# Antibody Fv variants against an Agaricineae RNase III domain-containing protein

The binder, an antibody Fv, covered a largely helical surface of an RNase III domain-containing protein from Agaricineae. That surface joined the N-terminal helix to a later helical stretch and its adjoining loop. The target sequence may represent a single domain.

Target: MQRSVVALIHSRDFSFALPPLTQRAWPMLCDDLDRERLEFLGDALIGSAISEILFHCRPNEGPGFYTNARMVLVANSTFAHLMQKVGLFELCGTAKKAGDAFETVLAAFHHEFGPQAFQTYLRKSFSPLIESVGSACDRYQCV

Starting design: VH: QVQLQQSGPELVRPGVSVKISCKGSGYDLTNVFIHWVKQSHAESLEWIGVIAQRYNFSNYNQKFKDKATMTVDISSSTAYLELARLTSEDSAIYYCAREFGSSEDKYYWGQGTLVTVSS VL: DIVMTQTPKFLLVSAGDKVTITCKASQSIEDYLTWYQQKPGQSPKLLIYYTSFRAAGVPDRFTGSGYGTDFTFTISTVQAEDLAVYFCQQLESKPRTFGGGTKVEIK

Here is the predicted structure of the unmutated complex.
Amino acid sequence: MQRSVVALIHSRDFSFALPPLTQRAWPMLCDDLDRERLEFLGDALIGSAISEILFHCRPNEGPGFYTNARMVLVANSTFAHLMQKVGLFELCGTAKKAGDAFETVLAAFHHEFGPQAFQTYLRKSFSPLIESVGSACDRYQCV
Amino acid sequence: QVQLQQSGPELVRPGVSVKISCKGSGYDLTNVFIHWVKQSHAESLEWIGVIAQRYNFSNYNQKFKDKATMTVDISSSTAYLELARLTSEDSAIYYCAREFGSSEDKYYWGQGTLVTVSS
Amino acid sequence: DIVMTQTPKFLLVSAGDKVTITCKASQSIEDYLTWYQQKPGQSPKLLIYYTSFRAAGVPDRFTGSGYGTDFTFTISTVQAEDLAVYFCQQLESKPRTFGGGTKVEIK
């Protein structure tokens, strides 16, 4: 499950972009005092949004699928690989910090543009990753 | 295969400085992360640091922070590594290497620049 | 700094042999490990990134595996052109430390 997600992130057929942000989000990526609060919020917001997407895309899965799929999709390592894909990984001192910065960015996006924009962004950006973690979320059943 | 062209070999005396260039053929280095690596012997590679002009960003291996200075000249799209107060321990091959997204080959290395410090 | 311990330091093998090289990290680097090949007189060339993904144009005989601290690089059927020094490098944290290298020679 995890290796298929990492393989997809680094394939030439996968594209990904961070959400649009104002310049104020950049200080938060550089260890702003508010970064840890935004990281905390982002962790919860992303987990909730991914859970809702899995619920709708994969209605016929067993109970272990949702837990395992979410664990991979919202893992700090998954976010760090996404940061590598967008070319911002090297701005962070460690892979852990790169994954944390992803959560901070998404929390800032949620704060600036609201929950509807946040959900729409995640649905579009994470759909290929969700497809990768499970064969039953094939292209014929997800919308 | 070389997409990064480095300056030629340097033979220098102890105590002087040297400046190595790294230029991408048909490619703008100001928008990428450029790494520098030292090879003292066939089996001794050391990471010196990384620079990205777009983000006004550089980060050095602590071991080299008093020895090495990385810069990028925007007008010529050329990365530079300057080595100060050279000693025989600085004799090595120095490489620049490019990193960008994972959709293709991530790391292209220059051909290397031999620096020989002769006492 | 994360110390990368690479073994063995030297291999003398025959064409067609299987080559196995290991790297051990002093702390977890998850999957952030890269393998390079450096042929005599050349700069290093990327073979494997993120533990197991082959770079473009790298033959199937080159494989990598591992996670956390223990990593393996394998050449399934070594060829004369594979004479080189092989290095691992961790990319989890800075400085981006290298293994000590493995020189592979062909009889």

Residues are numbered sequentially along each chain, without an antibody numbering scheme, and binder residues are labelled heavy or light. All structures and effects on binding came from computer prediction, and none was measured. Each variant made one swap in the baseline, the best design up to that point.

Variant 1. The light Ser52 to Tyr variant was predicted to bind less tightly than the baseline. In CDR-L2, the serine had hydrogen-bonded to target Arg3, whereas the tyrosine only lay against it. Arg3 also lost its salt bridge to light Asp31 and a backbone hydrogen bond with light Tyr50. The bulky ring probably disturbed the polar groups around the arginine, and it was not kept.

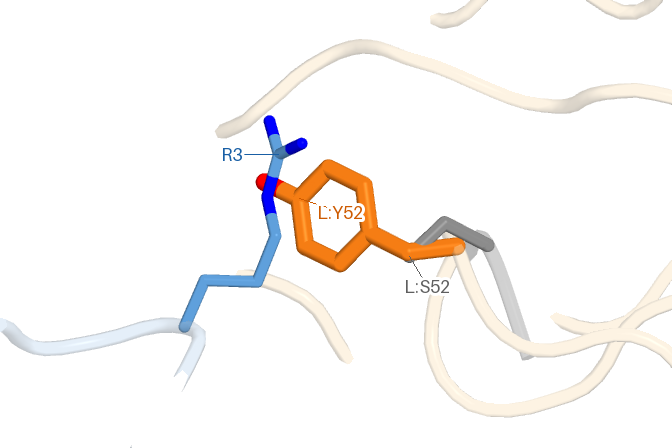
Light Ser52 to Tyr beside target Arg3, with the old side chain gray, the new one orange and the target's residues blue. Only one of the repeated predictions is pictured each time, with dashes for its possible hydrogen bonds; a bond that most other predictions lack is treated as absent in the text.

Variant 2. Heavy Ser102 to Asp appeared inconsequential for predicted binding. This CDR-H3 serine had rested on target His10, and the aspartate found no lasting partner. The original contact seemed to contribute little, and the baseline stood.

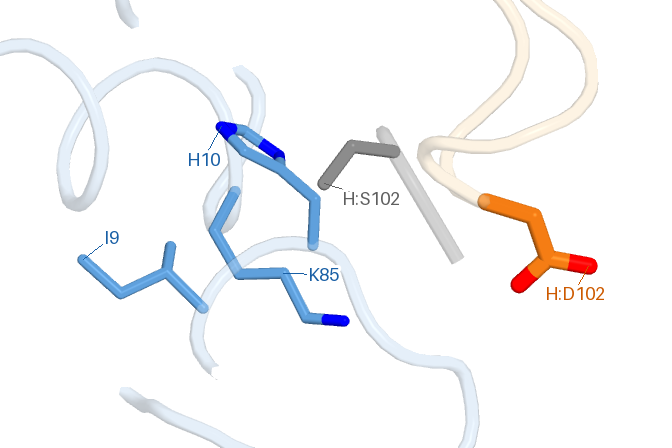
Heavy Ser102 to Asp, with target Ile9, His10 and Lys85.

Variant 3. The predicted affinity conferred by heavy Phe33 to Met trailed far behind the baseline's. The CDR-H1 ring had packed against target Glu90 and Leu91, but with methionine the complex could not be modelled with confidence. Methionine is also hydrophobic, so the rigid, flat shape of phenylalanine may have been what mattered. Phe33 stayed.

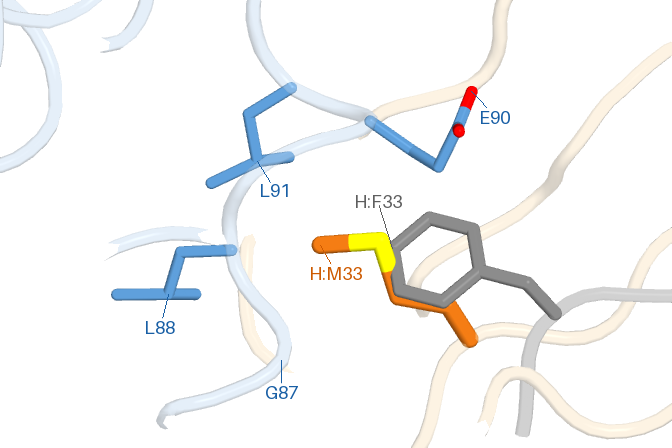
Heavy Phe33 to Met, with target Gly87, Leu88, Glu90 and Leu91.

Variant 4. In the light Asp31 to Glu variant, predicted recognition of the target was poorer. From CDR-L1, the aspartate had formed a salt bridge with target Arg3 and a hydrogen bond with His81. Glutamate merely grazed target Gln2, Ser77 and His81, and light Tyr32 lost contact with target Phe89. The charge was unchanged, so the extra methylene probably put the carboxylate out of position. The swap was dropped.

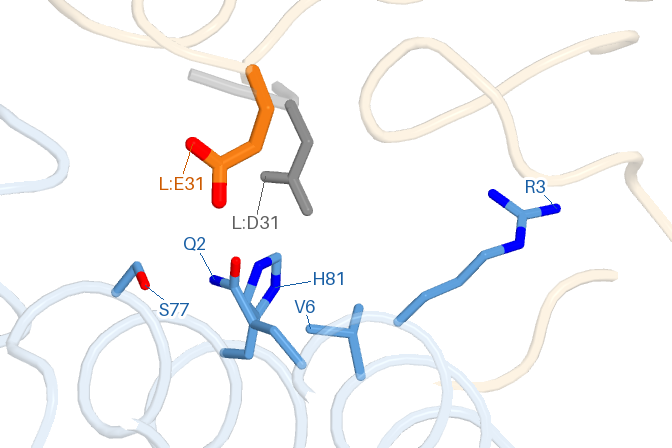
Light Asp31 to Glu, with target Gln2, Arg3, Val6, Ser77 and His81.

Variant 5. Changing light Lys94 to Gln improved predicted binding. The CDR-L3 lysine had hydrogen-bonded to the backbone of target Glu90 and made a backbone-to-backbone bond with Gly93. Glutamine kept both, added a further hydrogen bond to Glu90 and packed against Gly93. Its shorter, neutral side chain, able to donate and accept hydrogen bonds, apparently fitted this turn better. This variant became the baseline.

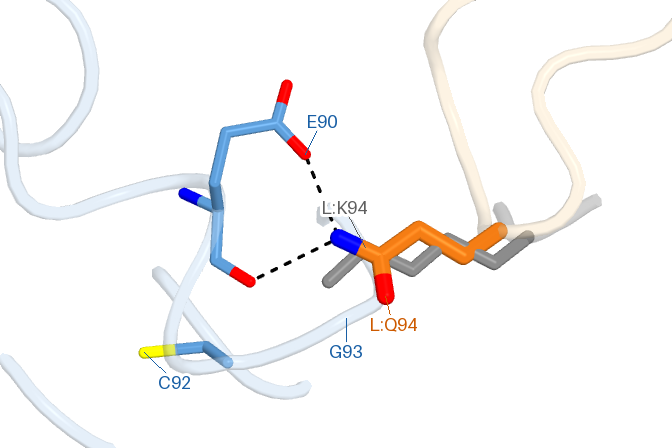
Light Lys94 to Gln, with target Glu90, Cys92 and Gly93.

Variant 6. With light Tyr32 to Phe, predicted binding went up against the baseline. The CDR-L1 tyrosine had sat against target His81, Phe89 and Ala95, and phenylalanine retained all of these while also reaching Ala80. Removing the hydroxyl plausibly let the ring settle into a mostly nonpolar patch. The swap was carried forward with light Gln94.

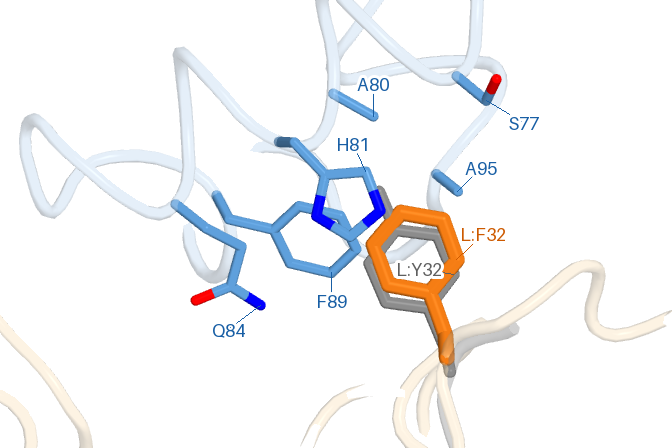
Light Tyr32 to Phe, with target Ser77, Ala80, His81, Gln84, Phe89 and Ala95.

Variant 7. Heavy Ser102 to Asp, repeated on the updated baseline, was predicted to bind about as tightly as that baseline. The serine now lay against target Val86, while the aspartate touched Lys85 without forming a salt bridge. Light Asp31 gained packing against target His81. These shifts apparently counted for little, and the serine remained.

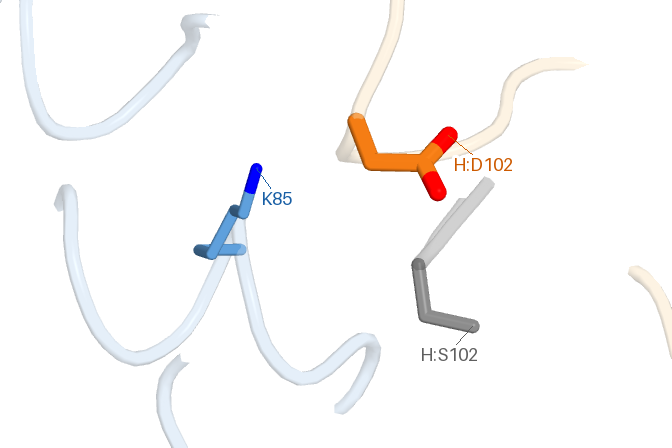
Heavy Ser102 to Asp near target Lys85, with the old binder superimposed on the new pose.

Variant 8. Light Tyr50 to Val appeared to make little difference to modelled binding. The CDR-L2 valine still packed on target His10 and His81, but lost the tyrosine's hydrogen bond to Gln84 and its backbone bond with Arg3. Light Phe32 newly reached target Gln84, and light Tyr49 pressed against target His10. These neighbours may have compensated for the smaller side chain. The baseline was unchanged.

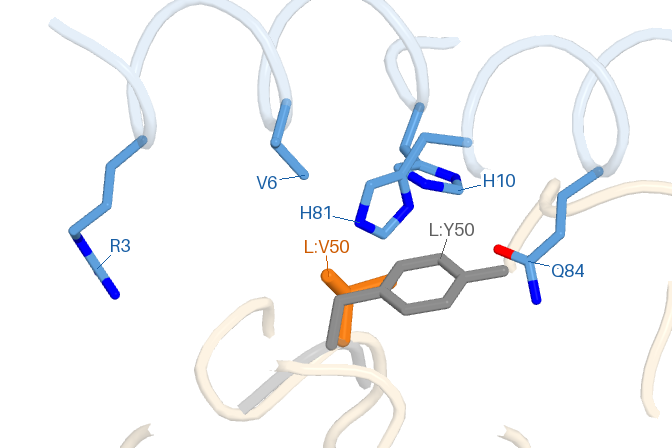
Light Tyr50 to Val, with target Arg3, Val6, His10, His81 and Gln84.

Variant 9. The computed affinity conferred by light Phe53 to Tyr fell short of the baseline's. The CDR-L2 phenylalanine had covered target Arg3, Val6 and Ala7. Tyrosine kept the latter two contacts and hydrogen-bonded to the Arg3 backbone, but Arg3 lost its salt bridge to light Asp31 and its backbone bond with light Tyr50. Accommodating the hydroxyl may have cost more than the new bond returned, and Phe53 was retained.

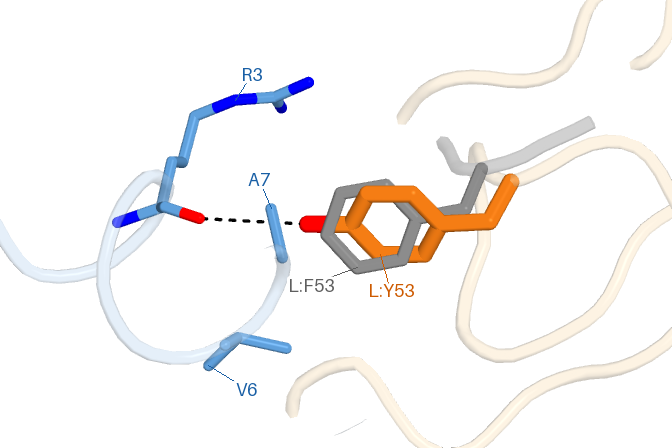
Light Phe53 to Tyr, with target Arg3, Val6 and Ala7.

Variant 10. In the heavy Tyr55 to Gly variant, predicted recognition was about equal to the baseline's. The CDR-H2 ring had leaned on target Leu88 and Leu91, and glycine made no persistent contact. The contacts did not explain why this loss was tolerated. The swap was not adopted.

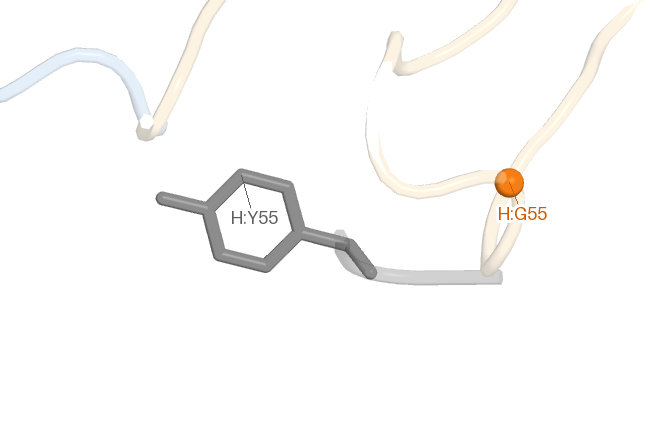
Heavy Tyr55 to Gly, with the old binder superimposed on the new pose and no target residue near enough to draw.

Variant 11. Changing light Tyr49 to Trp did essentially nothing to predicted binding. This framework tyrosine had only brushed target His10, and the larger indole packed against it. Meanwhile heavy Glu99 stopped packing against target Glu90. Extra aromatic surface here seemed to offer little, and the baseline held.

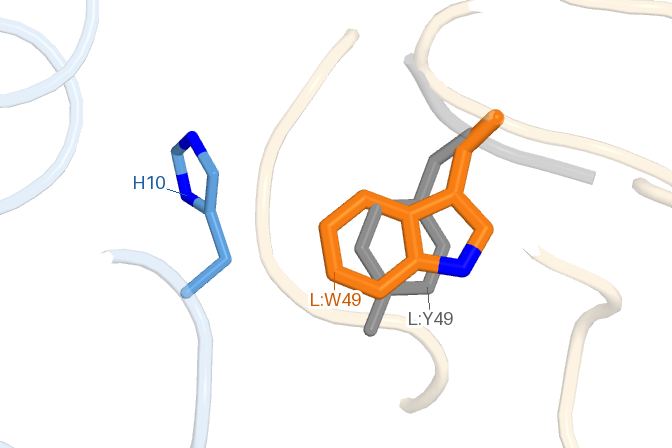
Light Tyr49 to Trp, with target His10.

Variant 12. With light Glu30 to Thr, predicted binding stayed about level. The CDR-L1 glutamate had skimmed target Ser77 and Ala95, whereas threonine rested on Ser77. Target Arg3 lost its salt bridge to light Asp31 and its backbone bond with light Tyr50. The same losses had accompanied poorer predictions in variants 1 and 9, so they could not by themselves explain those outcomes. Glu30 stayed.

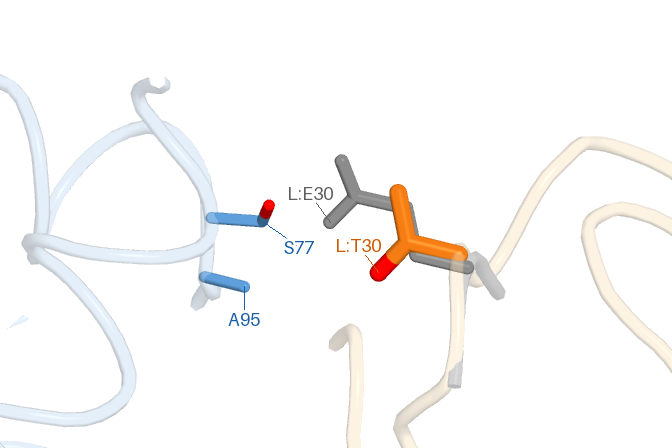
Light Glu30 to Thr, with target Ser77 and Ala95.

Variant 13. The heavy Tyr55 to Arg variant was expected to bind about as tightly as the baseline. Arginine kept the contact with target Leu91, gave up Leu88 and hydrogen-bonded to the Gly87 backbone. Heavy Glu99 no longer lay against the like-charged target Glu90. Together with the glycine result, this suggested a permissive position, and the tyrosine was left in place.

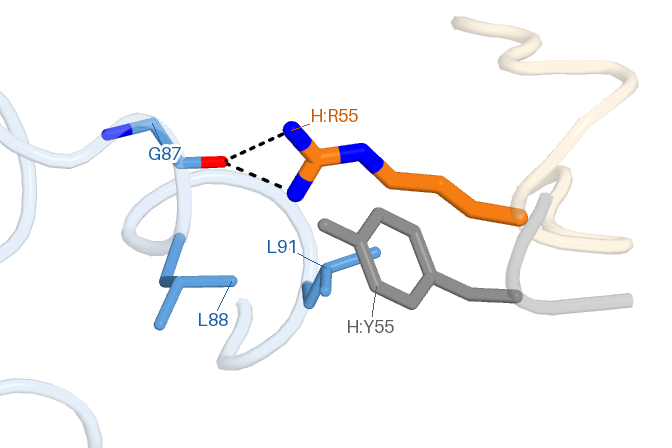
Heavy Tyr55 to Arg, with target Gly87, Leu88 and Leu91.

Variant 14. Light Glu30 to Asn appeared neutral for computed binding. Like threonine, asparagine replaced the glutamate's glancing contacts with packing on target Ser77. Target Arg3 again lost its bonds with light Asp31 and Tyr50, but gained a backbone bond with light Ser52. Light Asp31 gained packing on target His81 and light Tyr50 on target Val6, while heavy Glu99 lost its packing on target Glu90. The changes may have cancelled out, and the baseline remained.

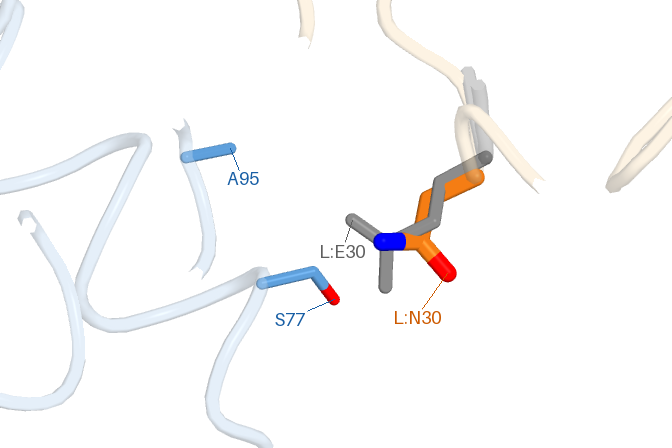
Light Glu30 to Asn, with target Ser77 and Ala95.

Variant 15. The predicted affinity conferred by light Asp31 to Ser trailed the baseline's. Aspartate had hydrogen-bonded to target Gln2 and His81 and paired with Arg3, but serine held no stable contact. Light Phe32 lost target His81, light Tyr50 its backbone bond with target Arg3, and heavy Glu99 its packing on target Glu90. New contacts from light Tyr49 and Tyr50, to target His10 and Val6 respectively, seemingly did not compensate. Taken with the glutamate result, this suggested that both the charge and the length of aspartate mattered, and Asp31 was kept.

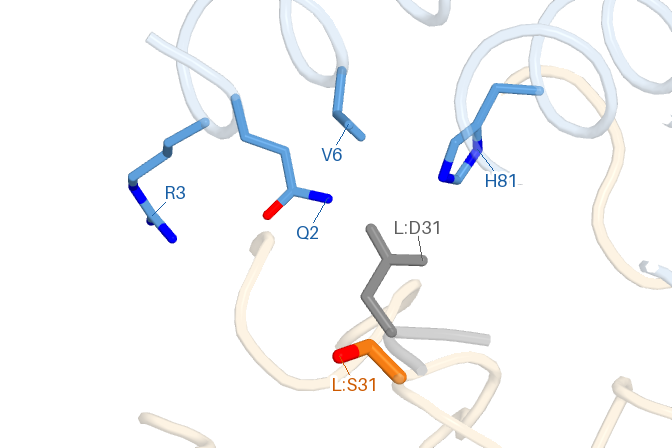
Light Asp31 to Ser, with target Gln2, Arg3, Val6 and His81.

Variant 16. In the heavy Glu99 to Pro variant, modelled recognition roughly matched the baseline's. The CDR-H3 glutamate had packed against target Glu90, bringing two negative charges together, while proline made no consistent contact. Relief of that repulsion may have offset the lost packing. The swap was not taken up.

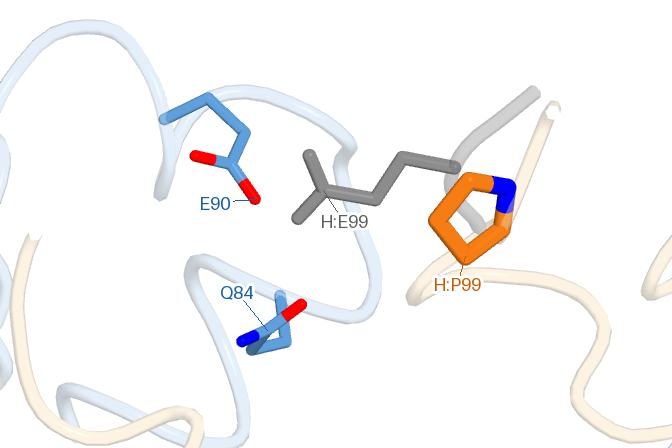
Heavy Glu99 to Pro, with target Gln84 and Glu90.

Variant 17. Changing heavy Ser102 to Lys left predicted binding much as it was. The serine's contact with target Val86 gave way to a faint one with Lys85. Neither charge had made a difference at this position, which suggested that it lay at the margin of the interface. The baseline was retained.

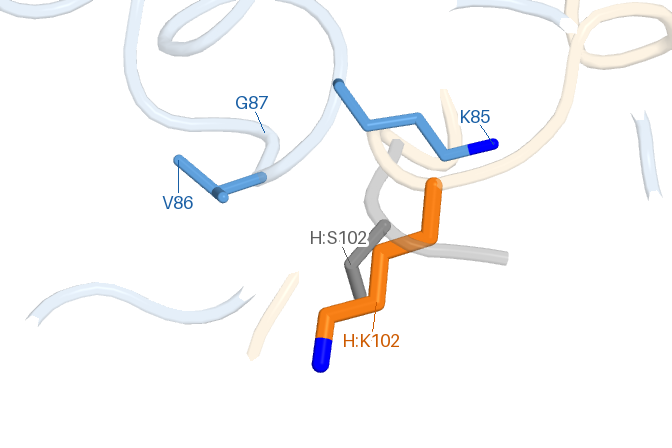
Heavy Ser102 to Lys, with target Lys85, Val86 and Gly87.

The best design carried light Lys94 to Gln and light Tyr32 to Phe. It was predicted to bind far better than the starting design, and its interface was modelled with confidence.

Final design: VH: QVQLQQSGPELVRPGVSVKISCKGSGYDLTNVFIHWVKQSHAESLEWIGVIAQRYNFSNYNQKFKDKATMTVDISSSTAYLELARLTSEDSAIYYCAREFGSSEDKYYWGQGTLVTVSS VL: DIVMTQTPKFLLVSAGDKVTITCKASQSIEDFLTWYQQKPGQSPKLLIYYTSFRAAGVPDRFTGSGYGTDFTFTISTVQAEDLAVYFCQQLESQPRTFGGGTKVEIK

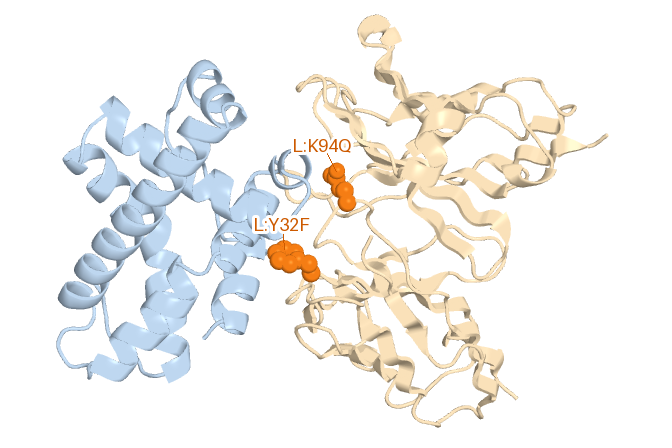
The final complex, with the target pale blue, the binder pale orange and the side chains that differ from the start as orange spheres.

Around target Glu90, Leu91 and Gly93, the predictions favored an aromatic ring at heavy position 33 and a neutral, hydrogen-bonding glutamine at light position 94. Heavy Phe57 also packed there and light Arg96 paired with target Glu90, though neither was varied. On the patch formed by target Ala80, His81, Phe89 and Ala95, they favored phenylalanine over tyrosine at light position 32. Around target Arg3, they favored the short acid of light Asp31, the small hydroxyl of light Ser52 and the nonpolar ring of light Phe53.

The predictions argued most strongly against methionine at heavy position 33. They also disfavored a longer acid or a small neutral residue at light position 31, and tyrosine at light positions 52 and 53. Heavy positions 55, 99 and 102 and light positions 30, 49 and 50 tolerated the swaps tried, with no clear predicted gain.